A nanobody against Chloroflexota aspartate kinase

The target was an aspartate kinase from Chloroflexota, possibly a single domain of the enzyme.

Target sequence: MGNGNGRLPSPGEKSRMEPRHGGETVINGKFQAGGLIQNDHLAMIGIMDIPSRPGVGGRLFSALSERGINVELIVHLIDLEERDHVVLCVDRDDLSEALAVAEHVREKVGGKAVTSDPEVAMVSLFGLDFRQQRGVASRMCKTLGDCNINIRAISTSISTITCVIEAQRLDEAVRALRDAFALP

Starting nanobody: QVQLVESGGGSVQAGGSLRLSCAASGVTFFINAMGWFRQAPGKQREFVAAILIFLGITYYADSVKGRFTITRDNAKNTMYLQMDSLKPEDTAVYYCNARENDAGGGPYRYWGQGTQVTVSS

The site spanned the target's strands around M48, L77, H85 and R152, a loop carrying L80 and E81, and a helix from R134 to C141. Numbering runs sequentially along each chain, with no antibody scheme. Every structure here, and every rise, fall or tie in binding, was an estimate from computation, never a measurement. Each mutant carried substitutions in the binder and was compared with the incumbent, the best design so far.

1. We began with V to A at position 27, L to I at 55, N to A at 97 and G to S at 104. Computed binding went down sharply, with no reliable pose. In CDR2, L55 had rested against target M48, L77 and V87, while the backbone of G104 in CDR3 had hydrogen-bonded to target R134. Branching nearer the backbone or losing glycine's flexibility could have disturbed these contacts.

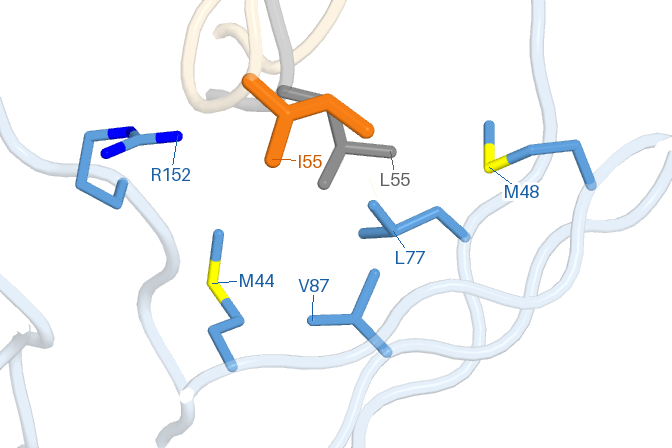
L to I at position 55, overlaid on the earlier pose near target M48, L77 and V87, with the old side chain gray, the new orange and the target blue. Only one of the repeated predictions is pictured each time, with dashes for its possible hydrogen bonds; the text counts only contacts that most of the models share.

2. With F to H at position 29 and R to I at 109, predicted binding was much weaker and the pose uncertain. F29 in CDR1 had covered the target helix at R134, A137, S138 and C141, and histidine offered a more polar ring. Isoleucine could not reproduce R109's salt bridge to target E82 or its hydrogen bond to the L80 backbone.

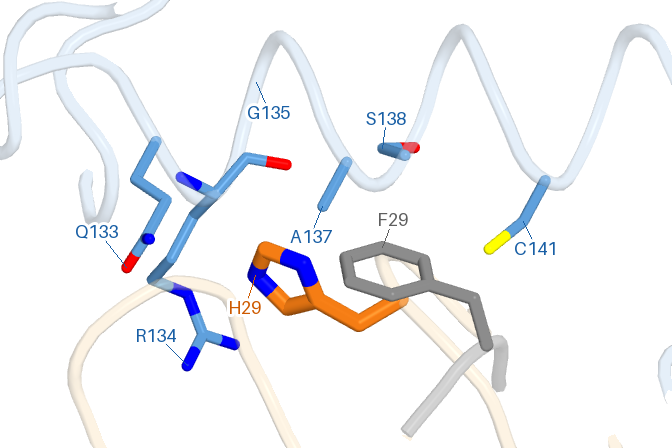
F to H at position 29, overlaid on the earlier pose beside target R134, A137, S138 and C141.

3. Next came F to L at position 30, N to G at 32, M to R at 34 and G to L at 105. Computed binding fell steeply, and no dependable complex emerged. F30 had touched target T156, and N32 had hydrogen-bonded to the target's I78 backbone. Position 34 usually points into a nanobody's core, so a charge there may have upset the fold.

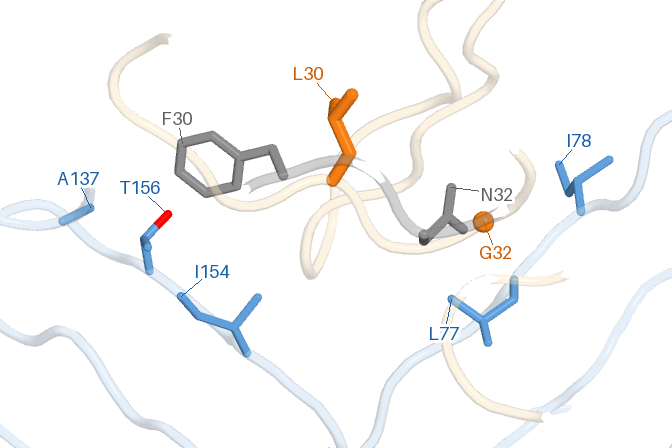
F to L at position 30 and N to G at 32, near target L77, I78 and T156.

4. This mutant combined M to I at position 34, F to A at 54 and P to H at 107. Predicted binding was much stronger, and it became the incumbent. A54 gave up the ring's packing along target I151 to I154 but kept the backbone hydrogen bond to R152. The pose shifted: binder F30 reached target I154, and binder Y59 traded target H85 for the L80 backbone. I34 and H107 only grazed the target. Removing the ring perhaps allowed a better fit, though that substitution was not tested alone.

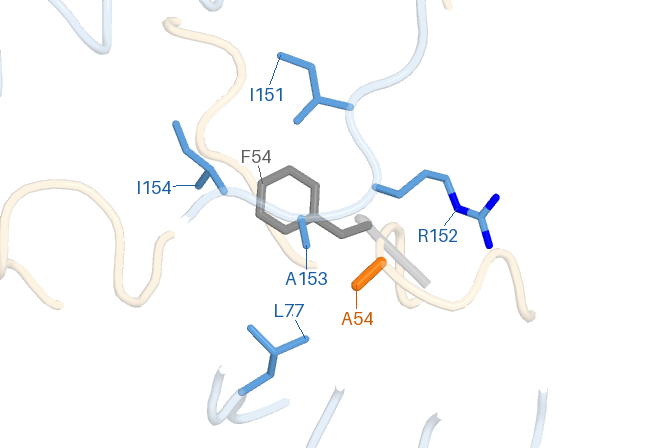
F to A at position 54, beside target I151, R152, A153 and I154.

5. We then had N to G at position 32, A to P at 54, R to F at 109 and Y to H at 110. Computed binding was essentially unchanged, so the incumbent stayed. P54 kept the backbone bond and added packing against target L77 and R152. G32 lost touch with target L77, F109 gave up arginine's polar contacts, and H110 made no lasting contact. Gains and losses may have cancelled.

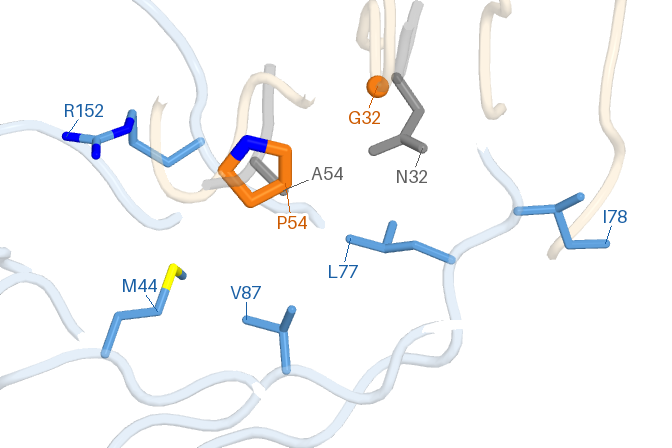
A to P at position 54 and N to G at 32, near target L77, I78 and R152.

6. Changing L to R at position 52 and E to M at 100 sent computed binding far down, leaving the pose unresolved. E100 no longer held any steady contact, but L52 had lain against target D79 and H85. Arginine may have been too long and polar for that space, despite the nearby acid.

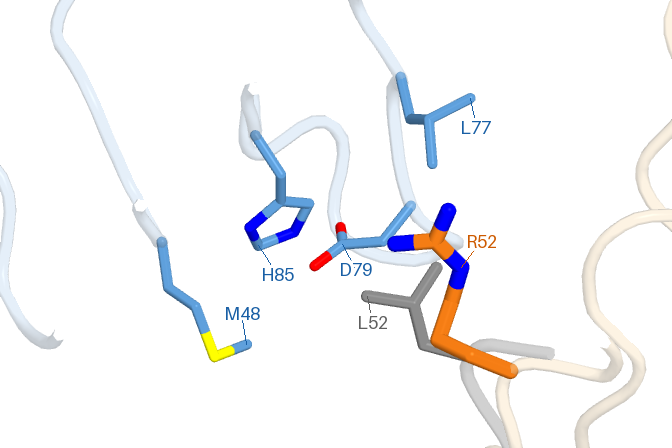
L to R at position 52, overlaid on the earlier pose near target D79 and H85.

7. The substitutions here were T to I at position 28, N to V at 32, R to V at 99 and N to R at 101. Computed binding went up, and all were carried forward. I28 settled against target S138, and V32 kept contact with L77. V99 exchanged a salt bridge to target E82 for nonpolar contact with L80, while R101 hydrogen-bonded to the target backbone at H76 and I154. Together, these contacts apparently outweighed the lost charge pair.

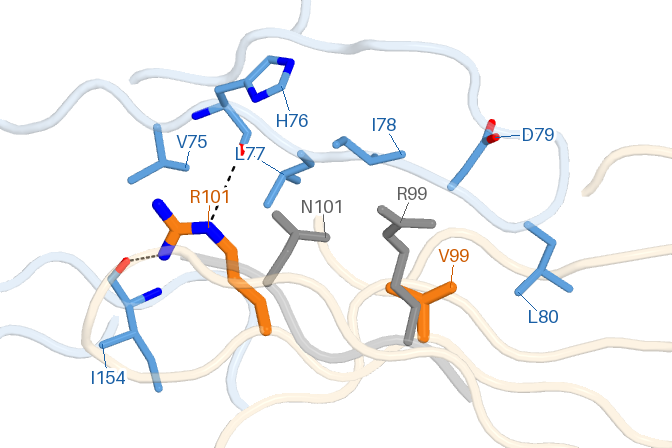
R to V at position 99 and N to R at 101, near target H76, L77, L80 and I154.

8. For F to Y at position 29, L to V at 52, A to I at 54 and A to L at 98, predicted binding was far weaker. Y29 kept target A137 and C141 but lost R134 and S138, V52 moved from target H85 to D79, and L98 hardly met the target. I54 gained contacts with target M44, L77 and V87, yet the pose shifted and binder L55 lost target M44 and S116. The extra bulk may have displaced CDR2.

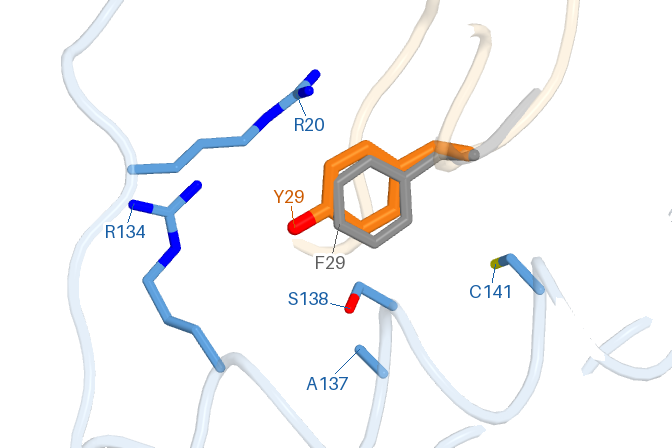
F to Y at position 29 near target R134, A137 and C141, with the old binder overlaid on the new pose.

9. Another mutant took F to E at position 29, A to Y at 54 and N to E at 97. Computed binding dropped heavily, without a trustworthy pose. Glutamate put a charge where a ring had covered the target helix, and tyrosine restored bulk beside target R152. N97 had only brushed target L80. The individual effects could not be separated.

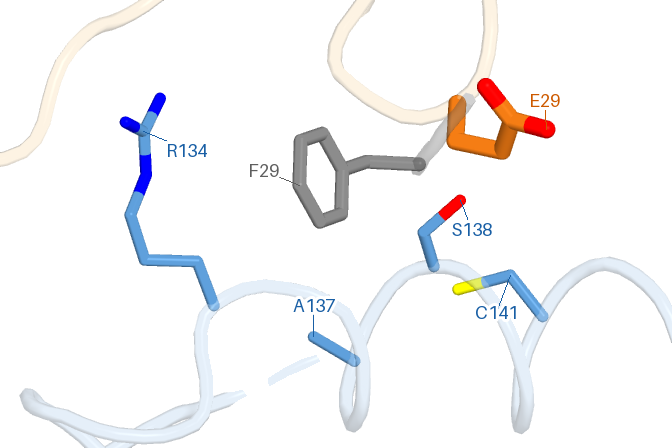
F to E at position 29, beside target R134, A137, S138 and C141.

10. Pairing A to I at position 50 with A to I at 54 made predicted binding much weaker, and the binder could not be placed reliably. A50 had sat against target L80, and A54 had bonded through its backbone to R152. Either close approach may have lacked room for a branched side chain.

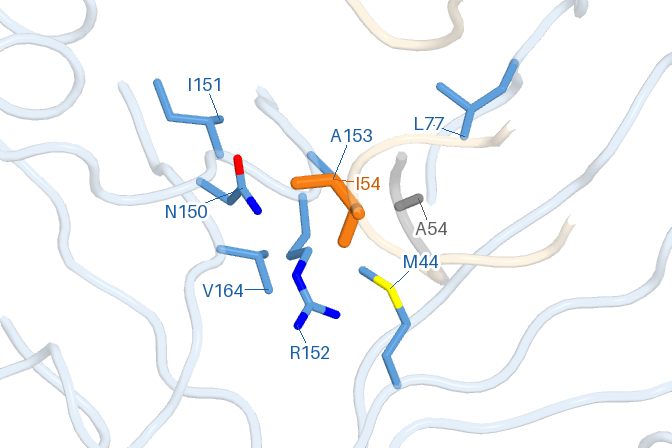
A to I at position 54, overlaid on the earlier pose near target L77, I151 and R152.

11. With A to R at position 50 and L to V at 52, computed binding went down a long way. R50 formed a salt bridge to target D79 and still touched L80, and V52 added target M48 to its H85 contact. However, binder A33 lost target L80, and binder F29 lost target R134 and C141. The new charge pair seemed to come at the cost of packing elsewhere.

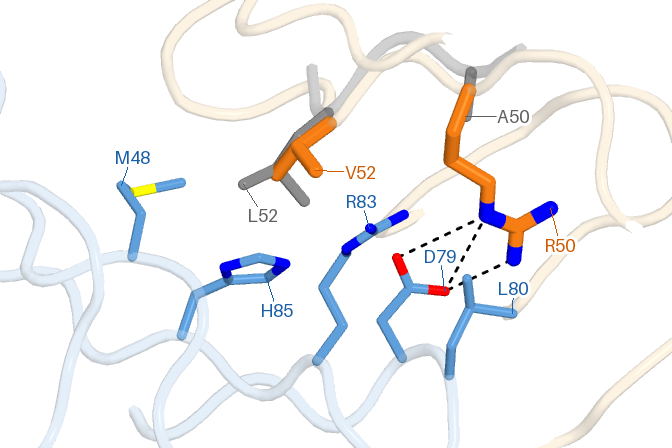
A to R at position 50 and L to V at 52, near target M48, D79, L80 and H85.

12. Next were I to V at position 28, A to E at 54, A to W at 98 and R to F at 109. Predicted binding was far weaker, and no convincing pose was found. I28 had met target S138, and R109 had held target L80 and E82. Since F109 had also appeared in the neutral fifth mutant, a charge at 54 or crowding at 98 seemed likelier causes.

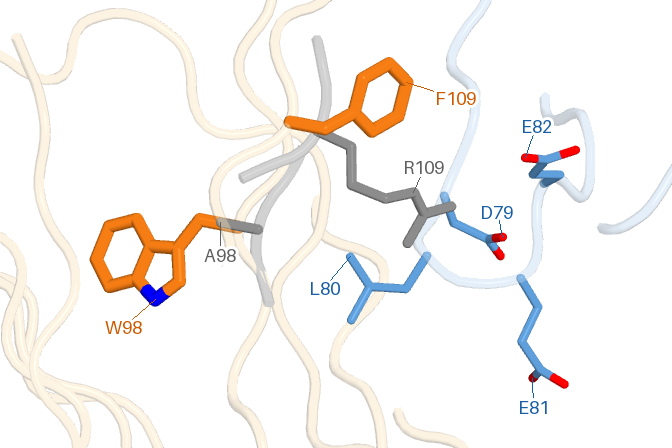
R to F at position 109 and A to W at 98, overlaid on the earlier pose near target L80 and E82.

13. After A to F at position 33 and A to Y at 54, computed binding fell sharply and the pose was indeterminate. A33 had nestled against target D79 and L80, and A54 against the strand at R152. Large rings plausibly obstructed one or both approaches.

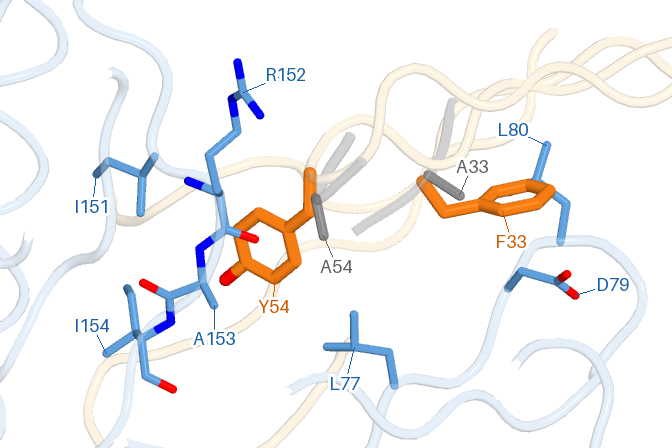
A to Y at position 54 and A to F at 33, overlaid on the earlier pose near target D79, L80 and R152.

14. This mutant carried F to W at position 29, I to P at 53 and A to N at 103. Computed binding went far down, with no credible placement. Tryptophan may have crowded the target helix, and proline may have bent CDR2 next to its bond with target R152. A103 had bonded to target T156 through its backbone, which asparagine could in principle also do.

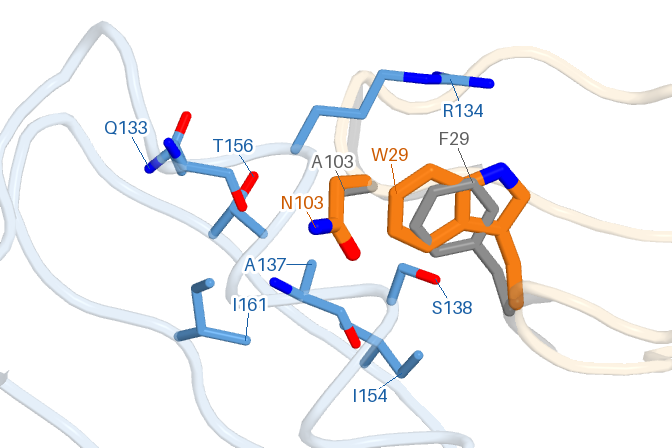
F to W at position 29 and A to N at 103, overlaid on the earlier pose near target R134, A137 and T156.

15. Then came I to P at position 34, L to I at 55, I to V at 57 and D to G at 102. Predicted binding weakened greatly, and the pose was unreliable. L55 and I57 had together covered target M44, M48, T115 and S116, a patch that reshaped side chains might fill less well. Glycine removed D102's salt bridge to target R134, and proline risked distorting a binder strand.

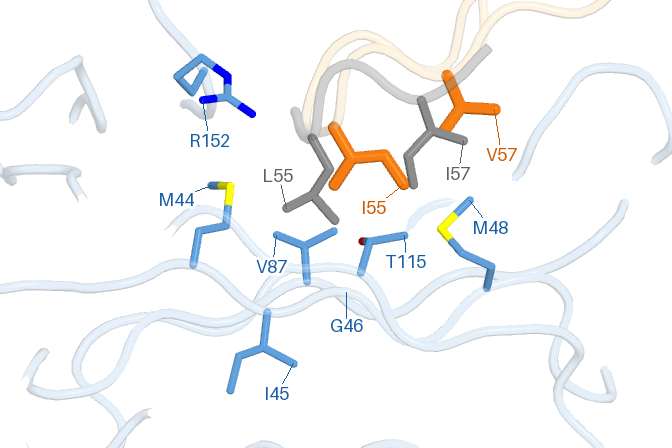
L to I at position 55 and I to V at 57, near target M44, M48 and T115.

16. With F to Y at position 29 and A to L at 103, predicted binding was stronger, giving a new incumbent. Y29 retained only target A137, but L103 replaced a backbone bond to target T156 with packing across R134, A137 and T156. Binder A75 gained a backbone bond to target N148, while binder R101 lost its bond to target I154. Y29 had also featured in the much weaker eighth mutant, so leucine's coverage of the helix was a plausible, unproven explanation.

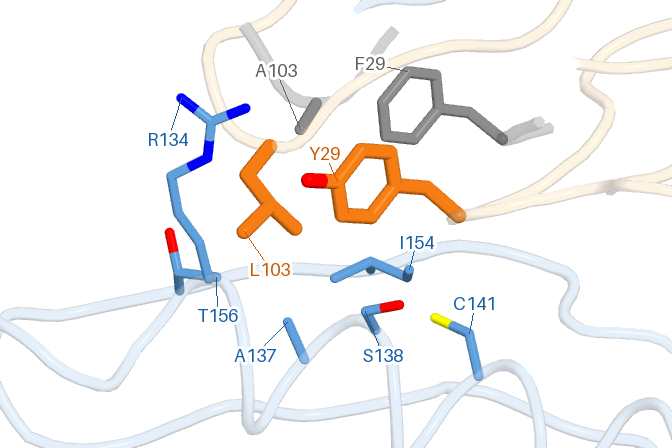
F to Y at position 29 and A to L at 103, near target R134, A137 and T156.

17. Combining Y to F at position 29, L to F at 52, H to G at 107 and Y to F at 110 drove computed binding far down and left the pose in doubt. Glycine removed a histidine that by now lay against target L77 and I78 and bonded to the I78 backbone. F52 may have crowded target H85. The other substitutions merely removed hydroxyls from rings touching target A137 and G12.

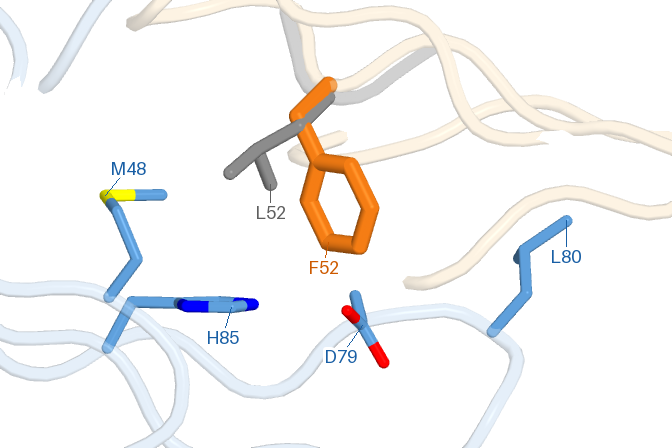
L to F at position 52, overlaid on the earlier pose near target D79 and H85.

The best design overall was the sixteenth mutant, which also carried the substitutions of the fourth and seventh. Its predicted binding was much stronger than the starting nanobody's, and its interface was modelled with confidence.

Final nanobody: QVQLVESGGGSVQAGGSLRLSCAASGVIYFIVAIGWFRQAPGKQREFVAAILIALGITYYADSVKGRFTITRDNAKNTMYLQMDSLKPEDTAVYYCNAVERDLGGGHYRYWGQGTQVTVSS

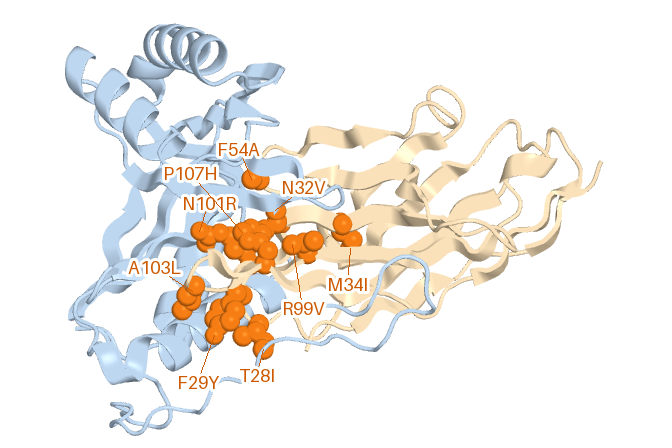
The final complex, with the target pale blue, the binder pale orange and side chains that differ from the start as orange spheres.

So what did this target want? The predictions favored a nonpolar cradle for target L80, built from binder A33, F37, A50 and V99, with R109 bonding to the L80 backbone and pairing with target E82. They favored a compact residue at binder position 54, hydrogen-bonding through its backbone to target R152, with binder F30 covering the neighboring strand. Binder L52 suited target H85, and binder L55 and I57 suited the patch around target M48. At the target helix, the favored combination was a phenylalanine or tyrosine ring at 29 with leucine at 103, while binder R101 and H107 supplied hydrogen bonds to the target backbone at H76 and I78.

The predictions disfavored mutants that enlarged positions 33 or 50, put a large or charged side chain at 54, replaced the leucines at 52 or 55, or brought proline to 34 or 53. Because substitutions always came in groups, these were patterns and not verdicts on single residues. Overall, the predictions favored close packing and bonds to the target's backbone over added bulk or a new salt bridge.